# Substitutions at a nanobody interface with a bacterial Hpt domain

The target was a bacterial Hpt domain-containing protein.

Target sequence: MPRVTIDPDLADLVPGYLGNRRADVDRIGAALAVSDFATVRRLGHSMKGTGGGYGFDEITRLGGGIEDAALVTDADTVRALNSELAHYLAVVEVDYGAASVFPDRPS

Starting nanobody sequence: QVQLQESGGGLVQAGGSLRLSCAASGSIFSIYNMTWYRQAPGKQREWVATMTFRGRKSYASSVEGRFTLSRDNAKNTVYLQMNSLKPEDTAVYYCNLIDVYGFYWGQGTQVTVSS

The predicted pose of the binder on its target:
Amino acid sequence: MPRVTIDPDLADLVPGYLGNRRADVDRIGAALAVSDFATVRRLGHSMKGTGGGYGFDEITRLGGGIEDAALVTDADTVRALNSELAHYLAVVEVDYGAASVFPDRPS
Amino acid sequence: QVQLQESGGGLVQAGGSLRLSCAASGSIFSIYNMTWYRQAPGKQREWVATMTFRGRKSYASSVEGRFTLSRDNAKNTVYLQMNSLKPEDTAVYYCNLIDVYGFYWGQGTQVTVSS
Repeated sequence: MPRVTIDPDLADLVPGYLGNRRADVDRIGAALAVSDFATVRRLGHSMKGTGGGYGFDEITRLGGGIEDAALVTDADTVRALNSELAHYLAVVEVDYGAASVFPDRPS
Repeated sequence: QVQLQESGGGLVQAGGSLRLSCAASGSIFSIYNMTWYRQAPGKQREWVATMTFRGRKSYASSVEGRFTLSRDNAKNTVYLQMNSLKPEDTAVYYCNLIDVYGFYWGQGTQVTVSS
């Protein structure tokens, strides 16, 4: 089970953030069905840009992979990564505590 | 879609005070945090202070007791009152807004503390 330790200051935002990522899984699937790789690329780019700031490095990785695959119209890779994203969002467990990557941050 | 404007920076002597402002405009979702970071030349960006959606305030140990956050919700503005400034506080100060959609950064405001 993936487990992520998130800054407690983000606790009010995390449920909405993850809910938006679950909606993105559906949007990517719909875009792929019509070969709209521009939309897939944009959604991947957004996940890449936001995941790490919350502390979801896996979302950053998957978003970057989806963006890269969309740039080369690799639908099979987009589909595989989108399935991996859906699974991650279904099983990820969030704990709140001091993050080691943010020195001087109080817990 | 969200724009942030920092202001209030400048040159001040050690021991002096400055108040920084970060004003948010645009398509702002109602649940957001506002955070101050700073970056001195050649150094990594350093977290300074956070104001959460519910109003909790937290500070880096290097500034606690000297810097104070406040907020004007009607203006979507967070303030950083910086007292007892030291030359080590010299940096570009950046405001960050995070909401359920993304991260937004200002362009920064320079703070220079002379000895």

All structures and binding effects were predicted by computation, and none was measured experimentally.

## The CDR2 and CDR3 contacts

Trial 1 made S58T and G102D in the starting nanobody, the first parent sequence (numbering runs sequentially along each chain). Binder Ser58 had hydrogen-bonded to target Asp9, while Gly102 had only grazed target Thr50. Predicted binding was weaker. The variant could not be placed reliably on the target, so no contacts explained the loss.

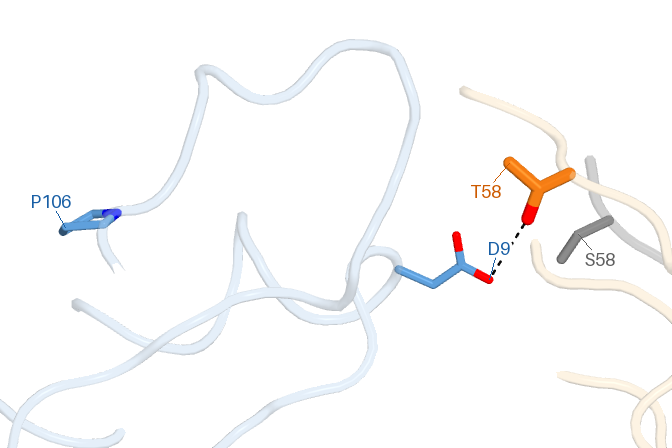
S58T is shown near target Asp9 and Pro106, with the old side chain in gray, the new one in orange and target residues in blue. The close-ups each come from a single predicted structure, whose polar contacts are dashed; the description keeps to bonds found in a majority of the models.

Trial 2 combined I98V, D99E and F103L in CDR3. Binder Ile98 had packed against target Leu10 and Tyr54, the backbone of Asp99 had hydrogen-bonded to that tyrosine, and Phe103 had covered target Gly53 and Tyr54. The modelled interface deteriorated, leaving no dependable pose. Although each substitution was conservative, together they may have disturbed the fit around target Tyr54.

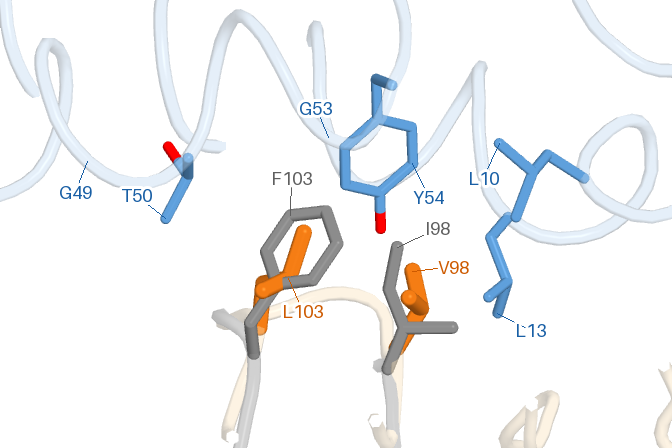
F103L and I98V are shown with target Leu10, Leu13, Gly53 and Tyr54.

Trial 3 introduced T50I and V100L. Binder Thr50 had rested against target Asp9. Val100 had lain against target Leu13 and Gly16, with its backbone hydrogen-bonded to target Asn20. The pair was expected to hurt binding. Its contacts were unresolved, but both new side chains were larger and may have crowded the target's helical surface.

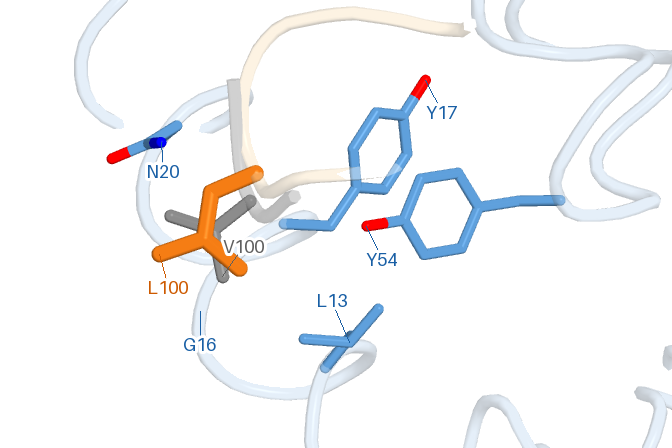
V100L is shown with target Leu13, Gly16, Tyr17 and Asn20.

## The helical surface from target Asp9 to Arg21

Trial 4 brought together Y32N, N33Y and Y101D. Binder Tyr32 had brushed target Leu13, Asn33 had packed against that leucine and hydrogen-bonded to the backbone of target Asp9, and Tyr101 had leaned on target Asn20. The variant was predicted to bind worse, and its placement was uncertain. One possible cause was that a bulky tyrosine could not reproduce the short-range hydrogen bond of Asn33.

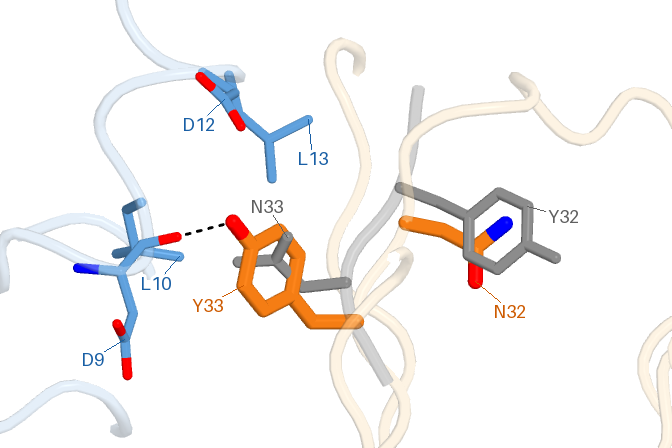
N33Y and Y32N are shown with target Asp9, Leu10, Asp12 and Leu13.

Trial 5 tested R54N, R56H and V100N. Binder Arg54 and Arg56 had formed salt bridges with target Asp12 and Asp9, respectively, and Arg56 had also bonded to the backbone of target Pro8. Val100 had covered target Leu13 and Gly16. The design was predicted to bind more weakly. No reliable pose emerged, though removing positive charge beside the aspartates and making position 100 polar were both plausible costs.

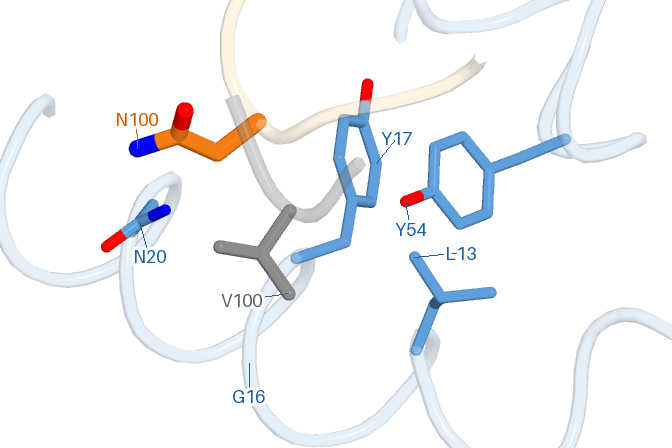
V100N is overlaid on the parent's pose, near target Leu13, Gly16, Tyr17 and Asn20.

Trial 6 paired Y101N with G102D. Binder Tyr101 had packed against target Asn20, and Gly102 had made slight contact with target Thr50. Predicted binding was stronger, and this variant became the parent sequence. Asn101 hydrogen-bonded to target Arg21 and Asp102 grazed target Thr50 and Tyr54, while binder Asn33 lost its packing against target Leu13. An amide oxygen is a good hydrogen-bond acceptor for arginine, which may explain the gain, although neither substitution was tested alone.

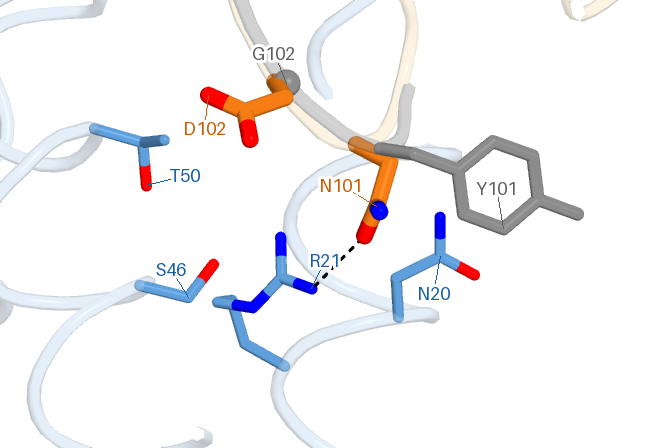
Y101N and G102D are shown with target Asn20, Arg21, Ser46 and Thr50.

Trial 7 made T50A and I98T. Binder Thr50 had touched target Asp9, and Ile98 had packed among target Leu10, Leu13 and Tyr54. Predicted binding was essentially unchanged, and the parent sequence was kept. Ala50 made no consistent contact, Thr98 retained target Leu13 and Tyr54, and binder Asn101 gained a hydrogen bond to target Asn20. The lost packing may have mattered little, or the new bond may have offset it.

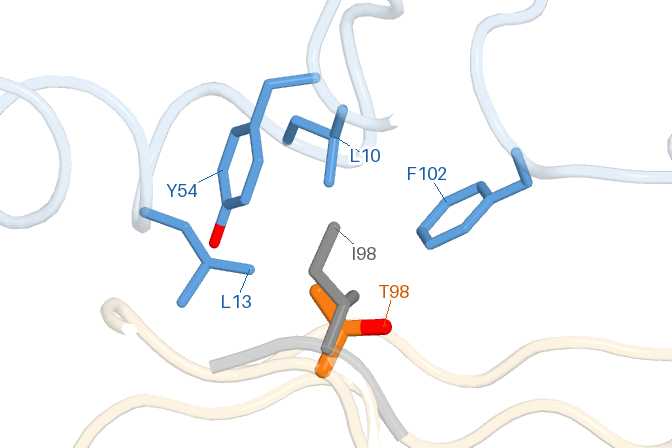
I98T is shown with target Leu10, Leu13, Tyr54 and Phe102.

## The target's aspartates and C-terminal loop

Trial 8 combined Y32R, R54Y and S58G. Binder Tyr32 had lightly touched target Leu13, Arg54 had paired with target Asp12, and Ser58 had hydrogen-bonded to target Asp9. The modelled interface deteriorated sharply, with no trustworthy placement. Tyrosine cannot replace arginine's charge and glycine has no hydroxyl, so the binder probably lost interactions with both aspartates at once.

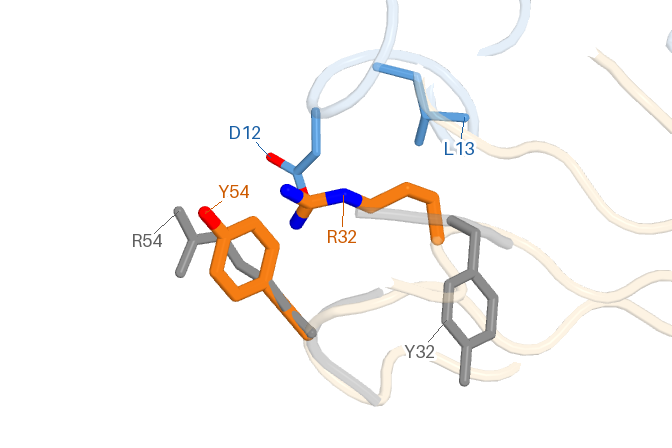
R54Y and Y32R are overlaid on the parent's pose beside target Asp12 and Leu13.

Trial 9 introduced N33Y and N96F. Binder Asn33 had bonded to the backbone of target Asp9, whereas Asn96 had scarcely reached target Pro103. The variant was predicted to bind far worse, and its contacts could not be established. Two aromatic rings may have been too large for sites that had held asparagine. N33Y had also appeared in trial 4, making it a suspect without isolating its effect.

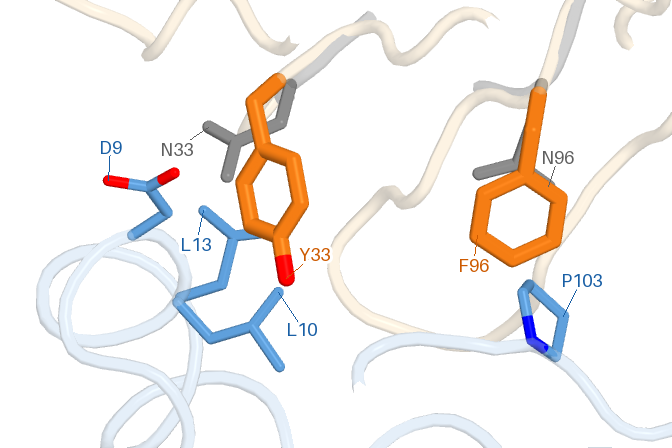
N33Y and N96F are overlaid on the parent's pose with target Asp9, Leu10, Leu13 and Pro103.

Trial 10 tested F53H and F103N. Binder Phe53 had skimmed target Asp12, and in this parent Phe103 had packed against target Thr50 and Pro103. These substitutions were expected to hurt binding greatly. The pose was uncertain, but Phe103 had made the more substantial contacts, so losing its hydrophobic surface was the likelier cause.

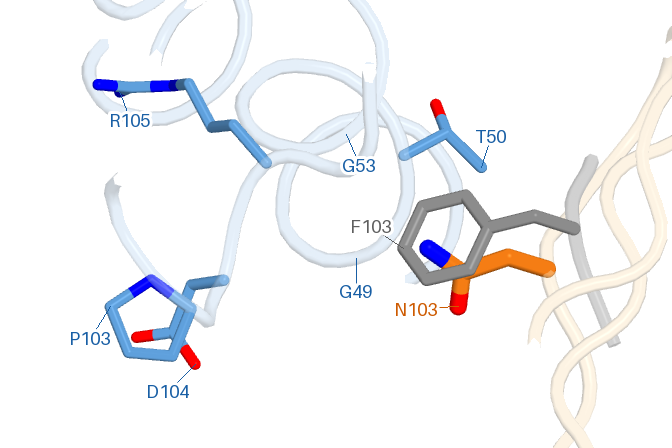
F103N is shown with target Thr50, Gly53, Pro103 and their neighbours.

Trial 11 made R56A and S58G. Both binder residues had engaged target Asp9, Arg56 through a salt bridge and Ser58 through a hydrogen bond. Predicted binding was much weaker, and no convincing complex was obtained. Neither new residue had a side chain able to bond to a carboxylate, which suggested that Asp9 needed polar partners to make up for the water displaced on binding.

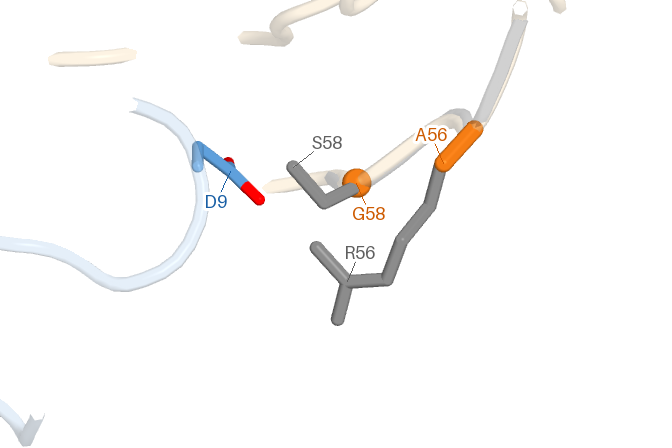
R56A and S58G are overlaid on the parent's pose around target Asp9.

Trial 12 combined N33Q, T50M and R54I. Binder Asn33 had bonded to the backbone of target Asp9, Thr50 had packed against the same residue, and Arg54 had formed a salt bridge with target Asp12. The design was predicted to bind far more weakly and had no well-defined pose. Isoleucine could not keep the salt bridge, and the longer glutamine and methionine may have fitted poorly around Asp9.

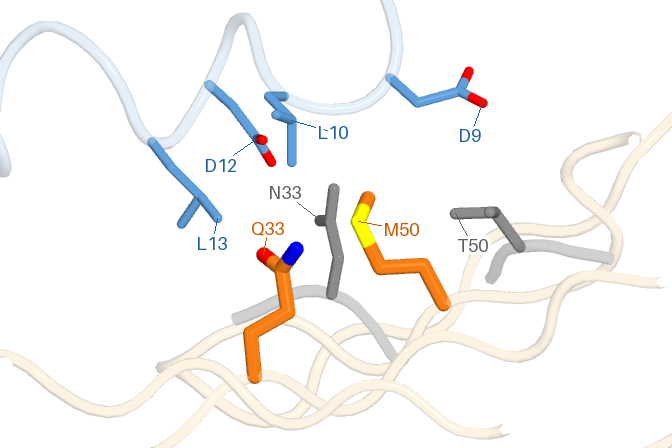
N33Q and T50M are shown with target Asp9, Leu10, Asp12 and Leu13.

## CDR3 around target Tyr54, and CDR2 beside the aspartates

Trial 13 introduced V100D, D102M and F103W. Binder Val100 had packed against target Leu13 and Gly16, Asp102 had brushed target Thr50 and Tyr54, and Phe103 had rested on target Thr50 and Pro103. The modelled interface deteriorated severely. New contacts could not be assigned, but a carboxylate on the nonpolar patch at target Leu13 was probably costly, and tryptophan may have added crowding.

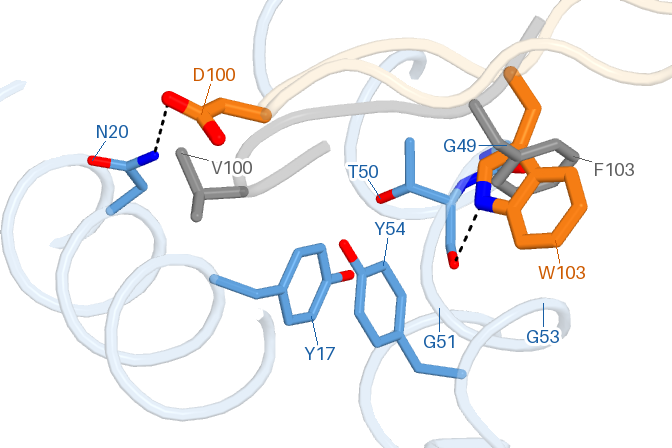
V100D and F103W are shown with target Tyr17, Asn20, Thr50, Gly53 and Tyr54.

Trial 14 paired S58T with I98K. Binder Ser58 had hydrogen-bonded to target Asp9, and Ile98 had contacted target Leu10, Leu13 and Tyr54. The variant was predicted to bind much more tightly and became the parent sequence. Thr58 kept the hydrogen bond and added packing against Asp9. Lys98 lay along target Leu13 and Tyr54 and hydrogen-bonded to the backbone of target Gly53. Elsewhere, binder Asn33 regained contact with target Leu13 as binder Ile31 lost it, and binder Tyr37 lost its packing against target Phe102.

Lysine probably suited this site because its hydrocarbon stem could pack while its amino group reached a backbone carbonyl. The two substitutions could not be credited separately, however. This design also contained both substitutions from the unfavorable trial 1, so their effect may have depended on the surrounding sequence or been outweighed by it.

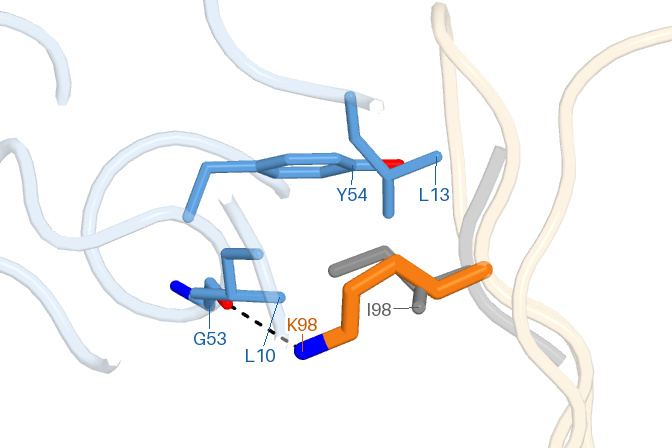
I98K is shown with target Leu10, Leu13, Gly53 and Tyr54.

Trial 15 tested R56I and D99G. Binder Arg56 had formed a salt bridge with target Asp9, and the backbone of Asp99 had bonded to target Tyr54. Predicted binding was far weaker. Ile56 had no lasting target contact, whereas Gly99 preserved the backbone bond. Packing was lost between binder Ile31, Lys98 and Val100 and target Asp12, Tyr54 and Leu13, respectively. New contacts from binder Phe53, Val100 and Asn101 to target Leu13, Arg21 and Asn20, respectively, did not compensate. The missing salt bridge was a likely cause, consistent with trial 11, although glycine may also have loosened CDR3.

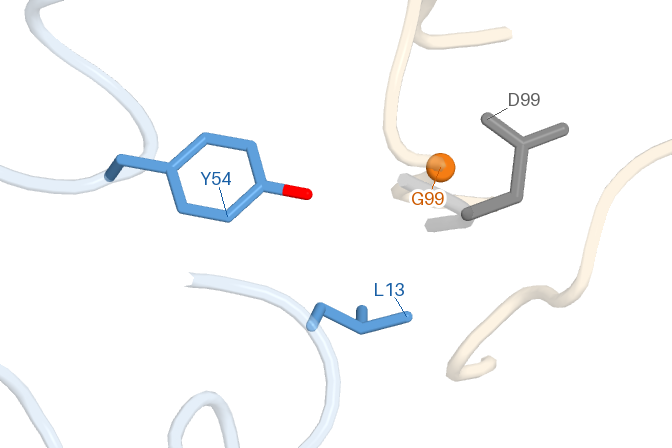
D99G is shown with target Leu13 and Tyr54.

Trial 16 combined F29S, F53N and F103L. Binder Phe29 had made no persistent target contact, Phe53 had packed against target Asp12, and Phe103 had covered target Thr50 and Tyr54. The design was predicted to bind better, and all three substitutions were kept. Ser29 still had no stable contact, Asn53 only grazed target Asp12, and Leu103 retained packing against target Tyr54. Binder Asn101 gained a backbone hydrogen bond to target Arg21, while Ile31 lost its packing against target Asp12.

Leucine apparently supplied enough hydrophobic surface at position 103, and the new bond may have helped, but the contacts did not clearly explain the gain. F103L had also been part of trial 2, a reminder that an unfavorable combination does not rule out each of its members.

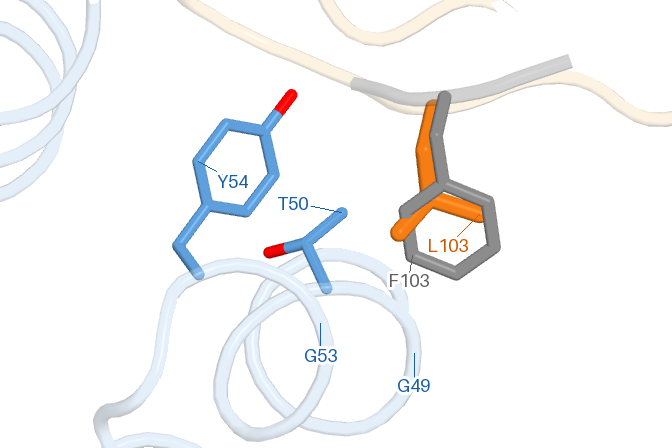
F103L is shown with target Gly49, Thr50, Gly53 and Tyr54.

## The whole interface

The best design came from trial 16 and carried F29S, F53N, S58T, I98K, Y101N, G102D and F103L. It was predicted to bind far better than the starting nanobody, and its interface was modelled with confidence.

Final nanobody sequence: QVQLQESGGGLVQAGGSLRLSCAASGSISSIYNMTWYRQAPGKQREWVATMTNRGRKTYASSVEGRFTLSRDNAKNTVYLQMNSLKPEDTAVYYCNLKDVNDLYWGQGTQVTVSS

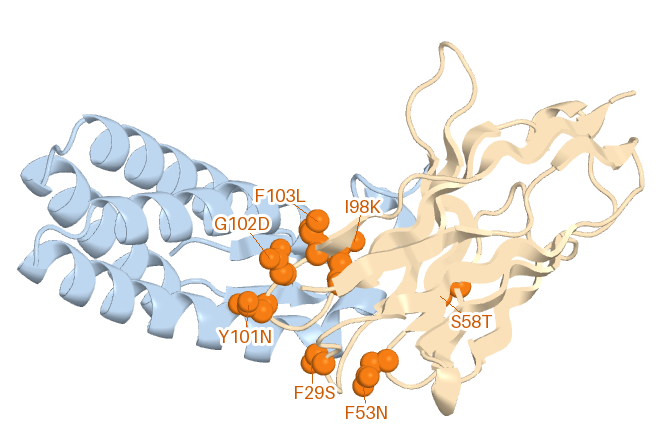
The final complex is shown with the target in pale blue, the binder in pale orange and the side chains that differ from the start as orange spheres.

Opposite target Asp9 and Asp12, the predictions favored positive charge and compact polar side chains. Binder Arg54 and Arg56 supplied salt bridges, Thr58 offered a hydroxyl to Asp9, and Asn33 bonded to that residue's backbone. Binder Thr50 and Thr52 packed alongside, although alanine at position 50 was tolerated in one combination.

In CDR3, the predictions favored lysine at 98 beside target Gly53 and Tyr54, a small hydrophobic valine at 100 against target Leu13 and Gly16, and asparagine at 101 to bond with target Arg21. A hydrophobic leucine or phenylalanine suited position 103, near target Tyr54. The loop's shape probably mattered too, since the backbones of binder Asp99 and Asp102 bonded to target Tyr54, and that of Val100 bonded to target Tyr17 and Asn20. In the binder framework, aromatic Tyr37 and Trp47 packed against the target loop from Asp104 to Pro106, though neither was varied.

The predictions disfavored combinations that removed either CDR2 arginine or the hydroxyl at 58, enlarged binder residues 33 or 50, replaced Val100 with a larger or polar residue, or put asparagine or tryptophan at 103. Because every trial changed several residues, each of these preferences remained an inference from combined substitutions.